The starting design was a 119-residue nanobody (VHH) modelled against large ribosomal subunit protein eL30 from Euryarchaeota. All structures and binding outcomes here were estimated computationally, and none has been measured. Residues are numbered sequentially along each chain, not by an antibody scheme.

Target sequence: MDVNREIKRTVDTGKVILGTNKSINSLKTGNAKMIIYTQNCPKSIKEDILYYSKISSIPILEFGGTSLELGTVCGKPFLVSVMAVMSPGESNILSGGKVYGN

Starting design: EVQLQESGGGLVQAGGSLRLSCAASGRTLSLSVYGWFRQAPGKEREFVAEIEDNKDKIYYADSVKGRFTISRDNAKNTVYLQMNSLKPEDTAVYYCAAAELEEGSKLYWGQGTQVTVSS

Structure prediction before any mutation:
Amino acid sequence: MDVNREIKRTVDTGKVILGTNKSINSLKTGNAKMIIYTQNCPKSIKEDILYYSKISSIPILEFGGTSLELGTVCGKPFLVSVMAVMSPGESNILSGGKVYGN
Amino acid sequence: EVQLQESGGGLVQAGGSLRLSCAASGRTLSLSVYGWFRQAPGKEREFVAEIEDNKDKIYYADSVKGRFTISRDNAKNTVYLQMNSLKPEDTAVYYCAAAELEEGSKLYWGQGTQVTVSS
């Protein structure tokens, strides 16, 4: 899987939430299909994502790049550290996620 | 606001070296991450290198590790990309990017500088 291309396809053809607080809220409510976070995401935020992913059984994917790269991959003029996939659209992004601790 | 100007591109033979510069001007005090991207004709813009918080964290694309070195001169608000052992596949327009390292911070881009590596 080319993760960068599938993320862009998700943004273009699906539905996403960009941003840490909104993405974690979608994880807490069980509405998200997946959470994606960057390699340079702060440790405390990574710990929260892992905790709520386990509780909600929602898969997560660590993006193998930084928030600078993820913002660019999403085609946005700003940094993105955390995003939620609400609908994959035409992408295969959901096949790349994992639920840890089960 | 913030303006980024790349320089140092050009034509070089395979195996050669070039040093790119990116000078930042304007309201630069909050900038804490600088990066280089490149785009070859018909391809998507790809990550090359990034330097965060002075020199605490440096990241490179696998295709350039060991050949390229990113560095930063805070006194001059300038970031450098030293490119050694250049290959024809390194041919691209190279773009400087900068931001405050905080989620949602605006990405600033330069206009790009052409690097052409002949065999």

The nanobody's CDR3 lay along the target loop spanning P77 to L79. Binder G104 and S105 made backbone hydrogen bonds with target L79, while binder L107 made one with target P77 and packed against L68, P77, F78 and L79. Binder A99 also rested on target L79, and binder E103 sat against target G19 and T20, hydrogen bonding to the latter's side chain and backbone.

Framework residues F37, F47 and W109 together covered the target helix bearing L68, E69 and T72. In CDR2, E50 hydrogen bonded to target T66 and packed on T66 and L68, Y59 leaned on target T66, and E52 hydrogen bonded to target N40.

## Variant 1

The G35->K variant was predicted to associate with the target far less readily than the starting design, which remained the working design. Binder G35, in CDR1, had only grazed target L68, and with lysine there the complex could not be placed with confidence. A long, charged side chain probably had no room beside that hydrophobic residue.

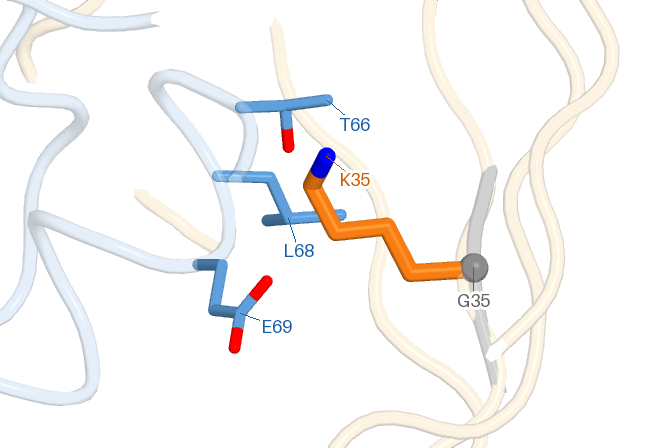
G35->K laid onto the earlier pose, with the old residue in gray, the new side chain in orange and target T66, L68 and E69 in blue. Dashes in these pictures mark polar contacts in a single prediction; a bond that most other predictions lack is treated as absent in the text.

## Variant 2

G35->N/Y59->L/G104->V seemed, in the model, to bind far less strongly than the working design. No reliable pose emerged. The replacements added bulk near target L68, removed the ring resting on target T66, and put a branched side chain where the binder's backbone met target L79. Any of these could have been responsible.

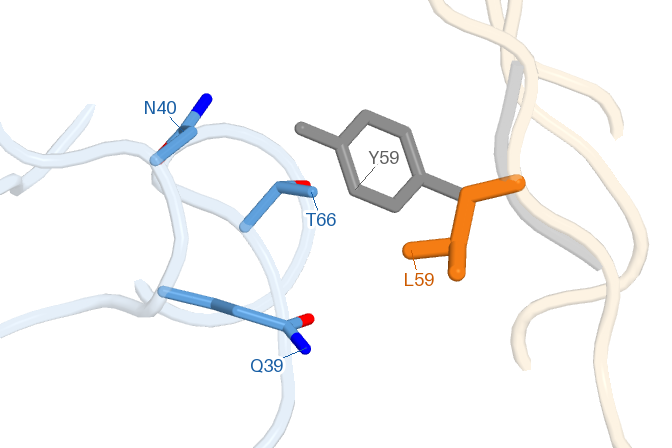
Y59->L laid onto the earlier pose, near target Q39, N40 and T66.

## Variant 3

Y59->H/L101->V/G104->M looked like a large step backward in predicted binding, and again the pose was uncertain. Binder L101 had only brushed target N40, S67 and L79, so the changes at Y59, against target T66, and G104, bonded to target L79, were the likelier suspects.

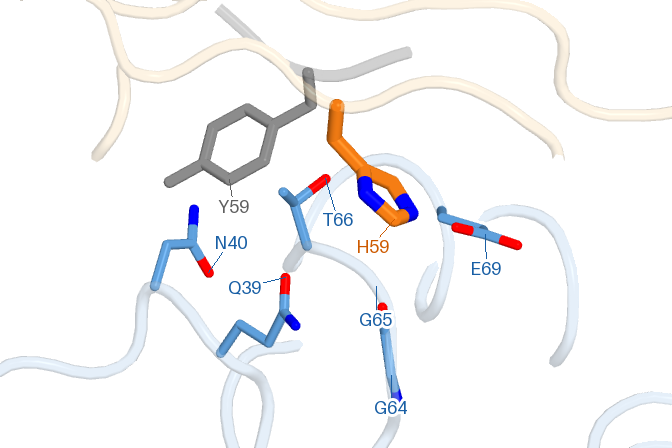
Y59->H with target Q39, N40, G64, G65, T66 and E69.

## Variant 4

E102->R strengthened predicted binding and was carried into the working design. This CDR3 position made only glancing contact with target L79, as either glutamate or arginine, so the contacts did not explain the gain. Reversing the charge in a run of acidic binder residues may have eased repulsion within the loop.

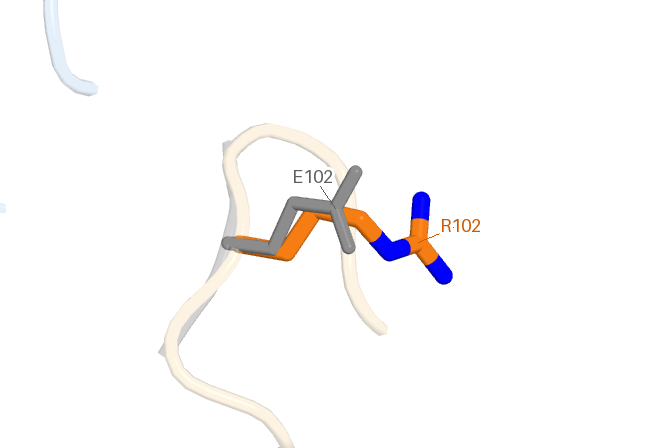
E102->R, with no target residue close enough to be drawn.

## Variant 5

With A97->G/E100->W/G104->A, computed binding went down sharply. Binder position 97 lost its light touch on target L68, tryptophan at 100 reached target L79 no better than glutamate had, and A104 kept the backbone bond to L79. Nearby, binder E103 lost contacts it had in the working design: packing on target S81 and hydrogen bonds to the backbones of S81 and V82. The loop may have shifted, though no single replacement could be blamed.

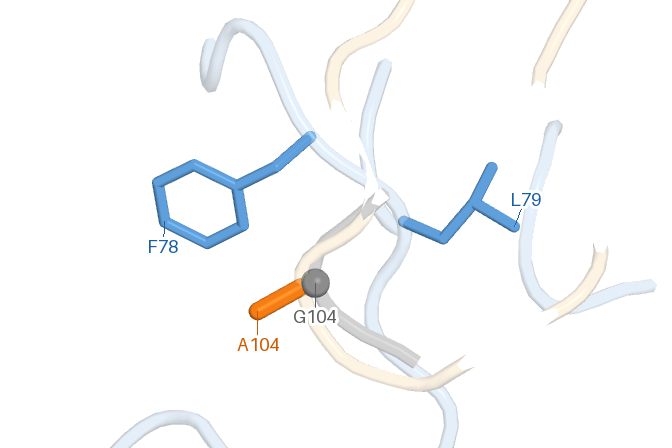
G104->A beside target F78 and L79.

## Variant 6

The G35->V/S105->Y/L107->F variant was predicted to be a much weaker binder than the working design and found no dependable pose. Binder S105 and L107 had held the backbone of target L79 and P77, with L107 also fitted among target L68 and the loop. Aromatic rings may have crowded that fit, but the added side chain at binder position 35 could have been enough by itself.

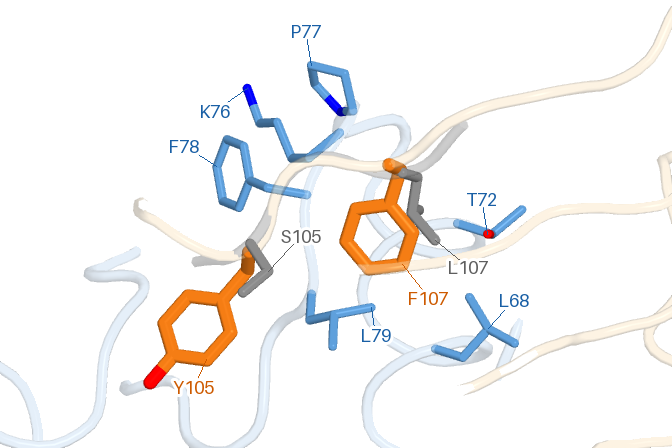
L107->F and S105->Y laid onto the earlier pose, with target L68, T72, K76, P77, F78 and L79.

## Variant 7

L31->I/K106->T/L107->I was predicted to associate far more readily, and all three replacements joined R102 in the working design. Binder I107 kept leucine's packing on target L68, P77, F78 and L79 and its backbone bond to P77. Position 106 still skimmed target P77 and F78, and position 31 still had no steady contact. Binder A97 now packed on target L68, while A99 lost its packing on target L79 and E103 its bond to the backbone of target S81.

Threonine and isoleucine are both beta-branched and favor an extended backbone, which may have steadied CDR3 along the target loop. Removing a lysine in the vicinity of target K76 might also have helped. The replacements were never separated, so the credit belonged to the set.

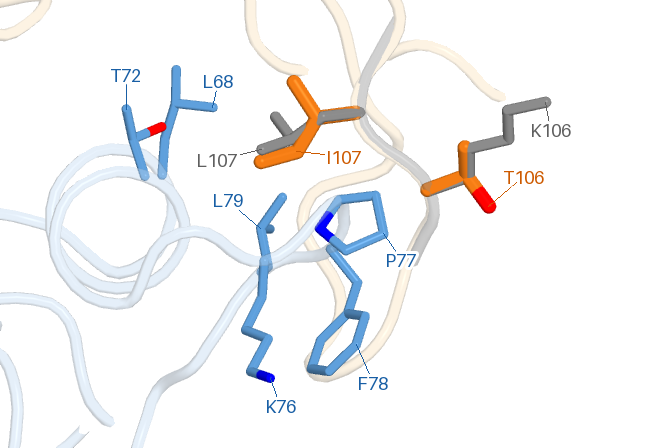
L107->I and K106->T with target L68, T72, K76, P77, F78 and L79.

## Variant 8

E52->R/E100->G/L101->P appeared to bind about as strongly as the working design in the prediction and was not kept. Binder position 52 traded its hydrogen bond to target N40 for one to target S67. G100 still grazed target L79, and P101 had no steady contact. Binder A99 and S105 gained packing on target L79 as A97 lost its packing on target L68, so gains and losses may have cancelled.

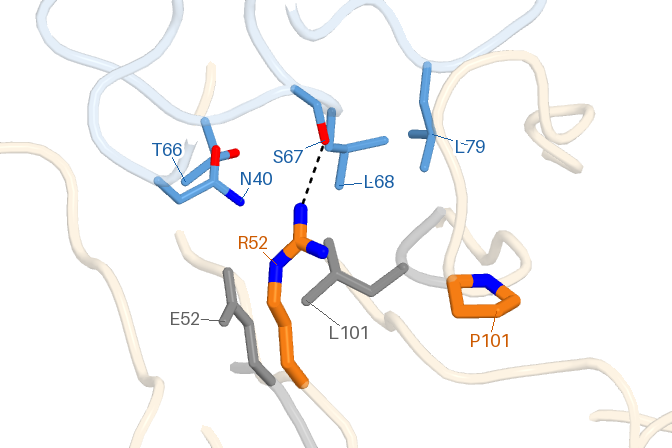
E52->R and L101->P with target N40, T66, S67, L68 and L79.

## Variant 9

L101->G/E103->D/S105->R looked like a major setback for modelled binding. The shorter D103 still hydrogen bonded to target T20 and added a bond to the backbone of target S81, but it no longer packed on G19 or T20. Binder R105 kept the backbone bond to target L79, G101 only brushed that residue, and A99 regained packing on it. Glutamate's extra reach may have mattered, or glycine may have loosened the loop.

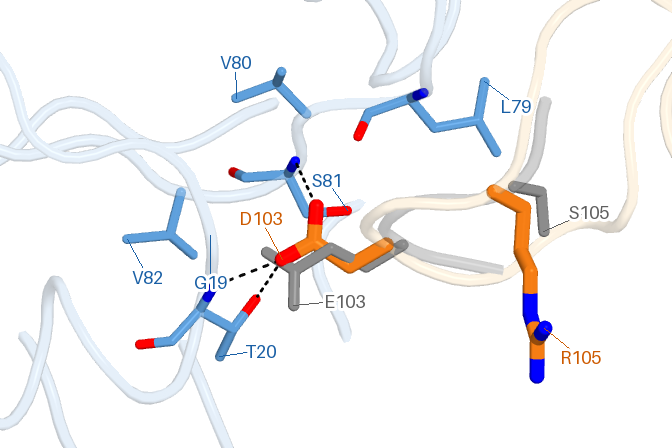
E103->D and S105->R with target G19, T20, L79, V80, S81 and V82.

## Variant 10

Y59->F/G104->M/S105->N greatly weakened predicted binding. Without its hydroxyl, binder position 59 still packed on target T66 but lost the contact with target Q39 that tyrosine had in the working design. Binder M104 and N105 kept their backbone bonds to target L79, and M104 added packing on F78. Binder A99 regained packing on target L79, and E103 its bond to the backbone of target S81. These gains left the drop poorly explained, although a side chain at 104 may have strained a turn suited to glycine.

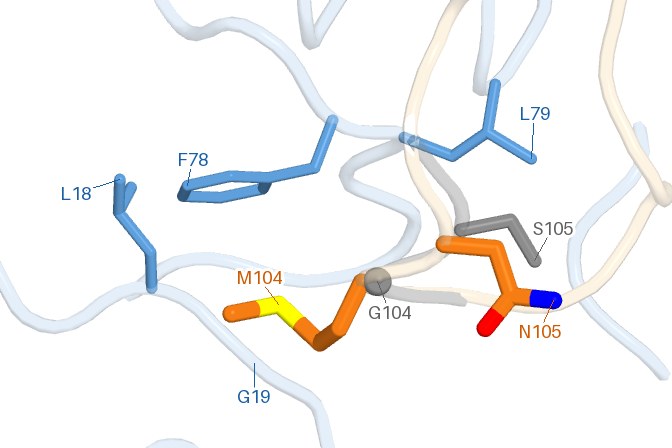
G104->M and S105->N with target L18, G19, F78 and L79.

## Variant 11

With E52->R alone, expected binding fell steeply. Arginine packed against target N40 without making glutamate's hydrogen bond, and new packing of binder A99 and S105 on target L79 did not compensate. In variant 8 the same arginine had bonded to target S67, which suggested that this position needed a polar partner and had found none here.

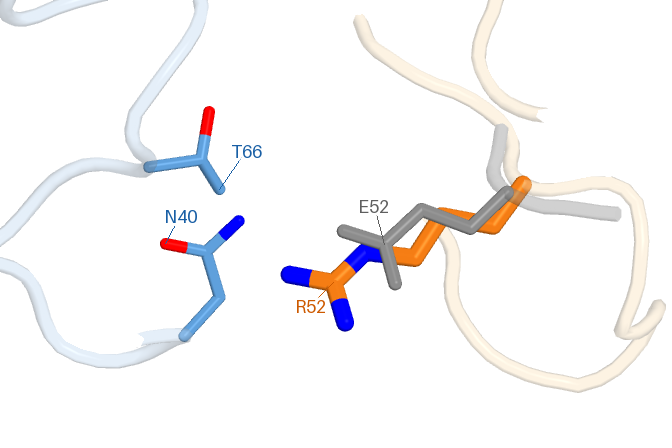
E52->R beside target N40 and T66.

## Variant 12

E52->R/D56->G/E100->G was computed to be a far weaker binder than the working design. Binder R52 only skimmed target N40 and S67, position 56 stayed clear of the target, and position 100 still grazed target L79. Binder Y59 lost its packing on target Q39 and A97 on target L68, though A99 gained packing on target L79. The result again fitted a cost for leaving position 52 without a hydrogen bond, but did not isolate it.

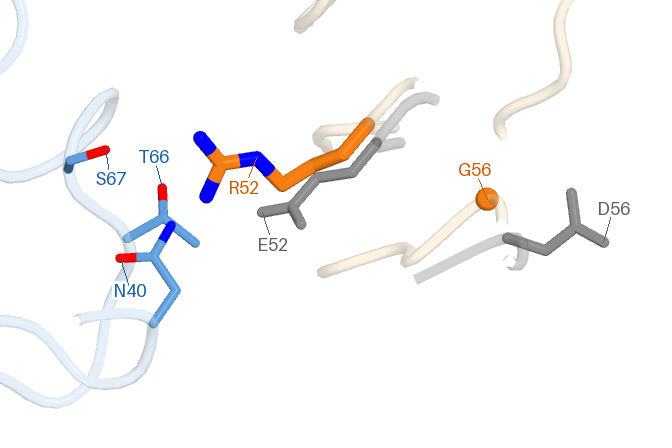
E52->R and D56->G with target N40, T66 and S67.

## Variant 13

The S30->I variant was predicted to associate about as readily as the working design, so serine stayed. Neither residue made steady contact from this CDR1 position, and the added hydrophobic surface apparently had nothing on the target to pack against.

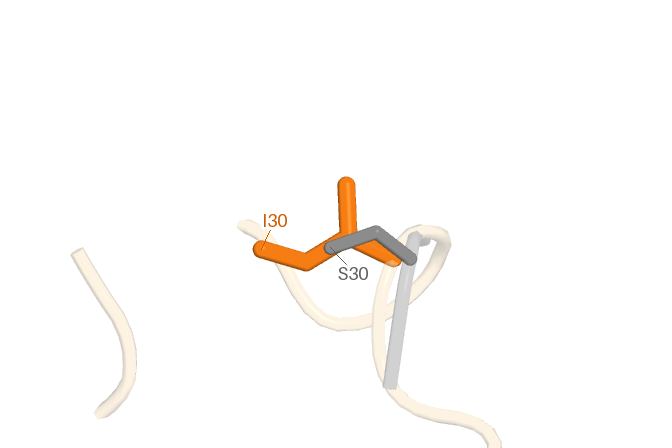
S30->I, with no target residue close enough to be drawn.

## Variant 14

E50->L/E103->P/I107->M seemed to bind far less strongly in the model, which gave no trustworthy pose. Leucine could not supply binder E50's hydrogen bond to target T66, proline lacked the carboxylate that E103 offered target T20, and methionine put a more flexible chain against target L68 and P77 to L79. Several anchors changed at once, so their separate costs were unknown.

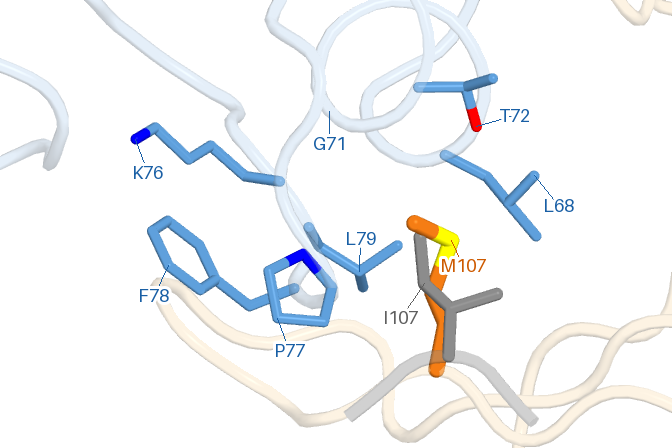
I107->M with target L68, G71, T72, K76, P77, F78 and L79.

## Variant 15

S32->G looked like a wash for predicted binding and was not adopted. This CDR1 position had no steady target contact before or after. Binder A99 picked up packing on target L79, a contact that had come and gone without tracking the outcomes.

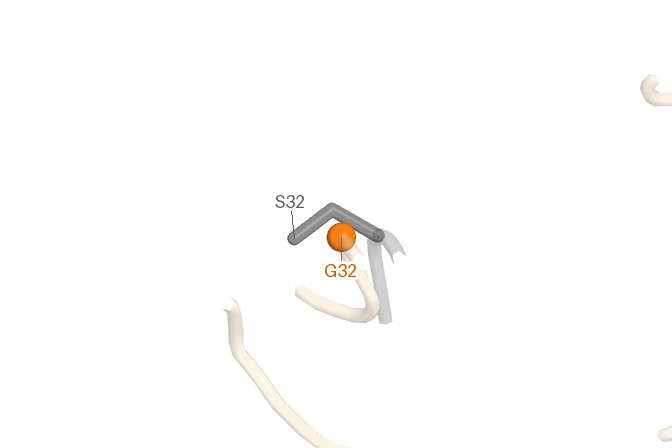
S32->G, with no target residue close enough to be drawn.

## Variant 16

E100->G on its own weakened predicted binding substantially. Both residues merely grazed target L79, so the contacts offered no explanation. Glycine may have made CDR3 too flexible, a cost that the neighboring proline in variant 8 could have offset.

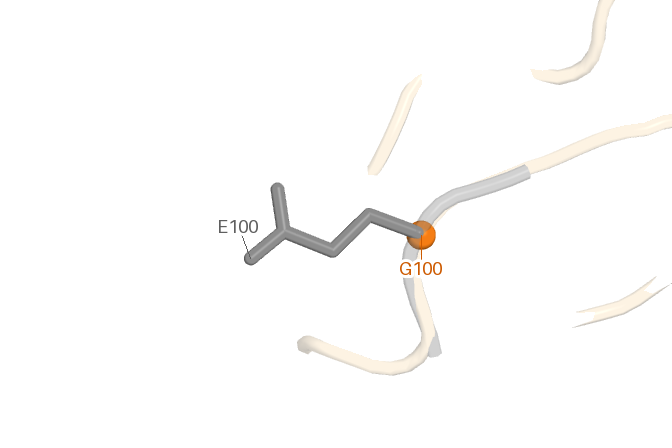
E100->G, with no target residue close enough to be drawn.

## Variant 17

With N54->K, computed binding stayed roughly where it was, and asparagine was retained. Neither side chain held a contact with the target, so the added charge in this part of CDR2 presumably had no partner.

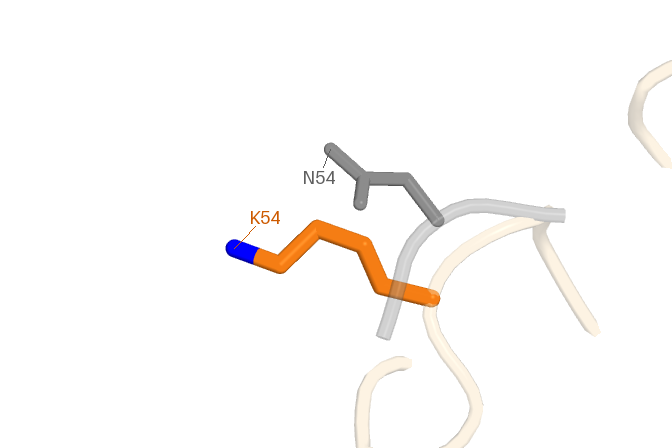
N54->K, with no target residue close enough to be drawn.

## Variant 18

The L101->P variant was little different from the working design in predicted binding and was not kept. Binder L101 had lightly touched target N40, S67 and L79, whereas proline brushed only L79, and binder A99 and S105 gained packing there. The loop evidently tolerated proline. Since E52->R and E100->G had each been costly alone, the even result of variant 8 suggested that these replacements did not simply add together.

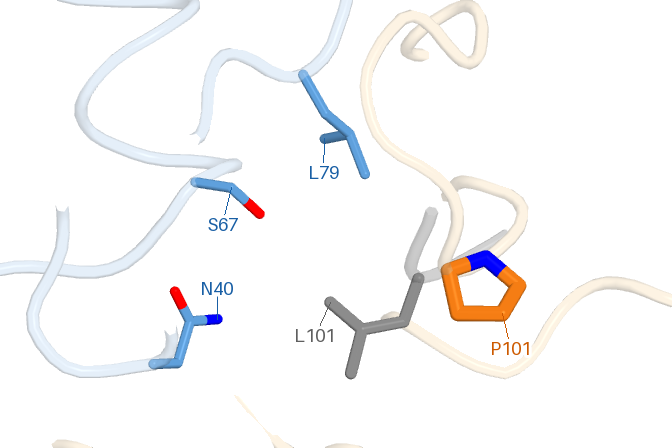
L101->P with target N40, S67 and L79.

## The final design and what the target favored

The best design overall was variant 7, carrying L31->I/E102->R/K106->T/L107->I. It was predicted to bind far better than the start, with a confidently modelled interface.

Final design: EVQLQESGGGLVQAGGSLRLSCAASGRTLSISVYGWFRQAPGKEREFVAEIEDNKDKIYYADSVKGRFTISRDNAKNTVYLQMNSLKPEDTAVYYCAAAELREGSTIYWGQGTQVTVSS

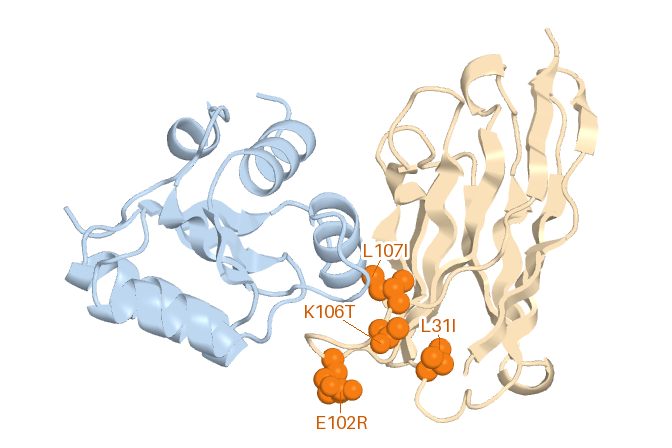
The whole final complex, with the target in pale blue, the binder in pale orange and the side chains that differ from the start as orange spheres.

The predictions favored a CDR3 whose backbone, at 104, 105 and 107, paired with target L79 and P77. They favored an aliphatic side chain at 107 against target L68 and that loop, best as isoleucine together with T106 and I31, and arginine over glutamate at 102. Binder F37, F47 and W109, never varied, provided aromatic cover for the target's L68, E69 and T72 helix, with binder A97 on target L68 and binder E44 against target K8.

Around that core, the favored designs kept polar side chains with the reach to meet their partners: binder E103 for target T20, E50 for target T66, E52 for target N40, and Y59 packed on target Q39 and T66. Of these, only position 52 was tested alone.

The predictions argued against lysine at binder position 35, and against arginine at 52 or glycine at 100 as lone replacements. Every variant that gave G35 or G104 a side chain fared much worse, although G104 was only ever changed in combination. The single replacements tried at binder positions 30, 32, 54 and 101 offered no predicted gain.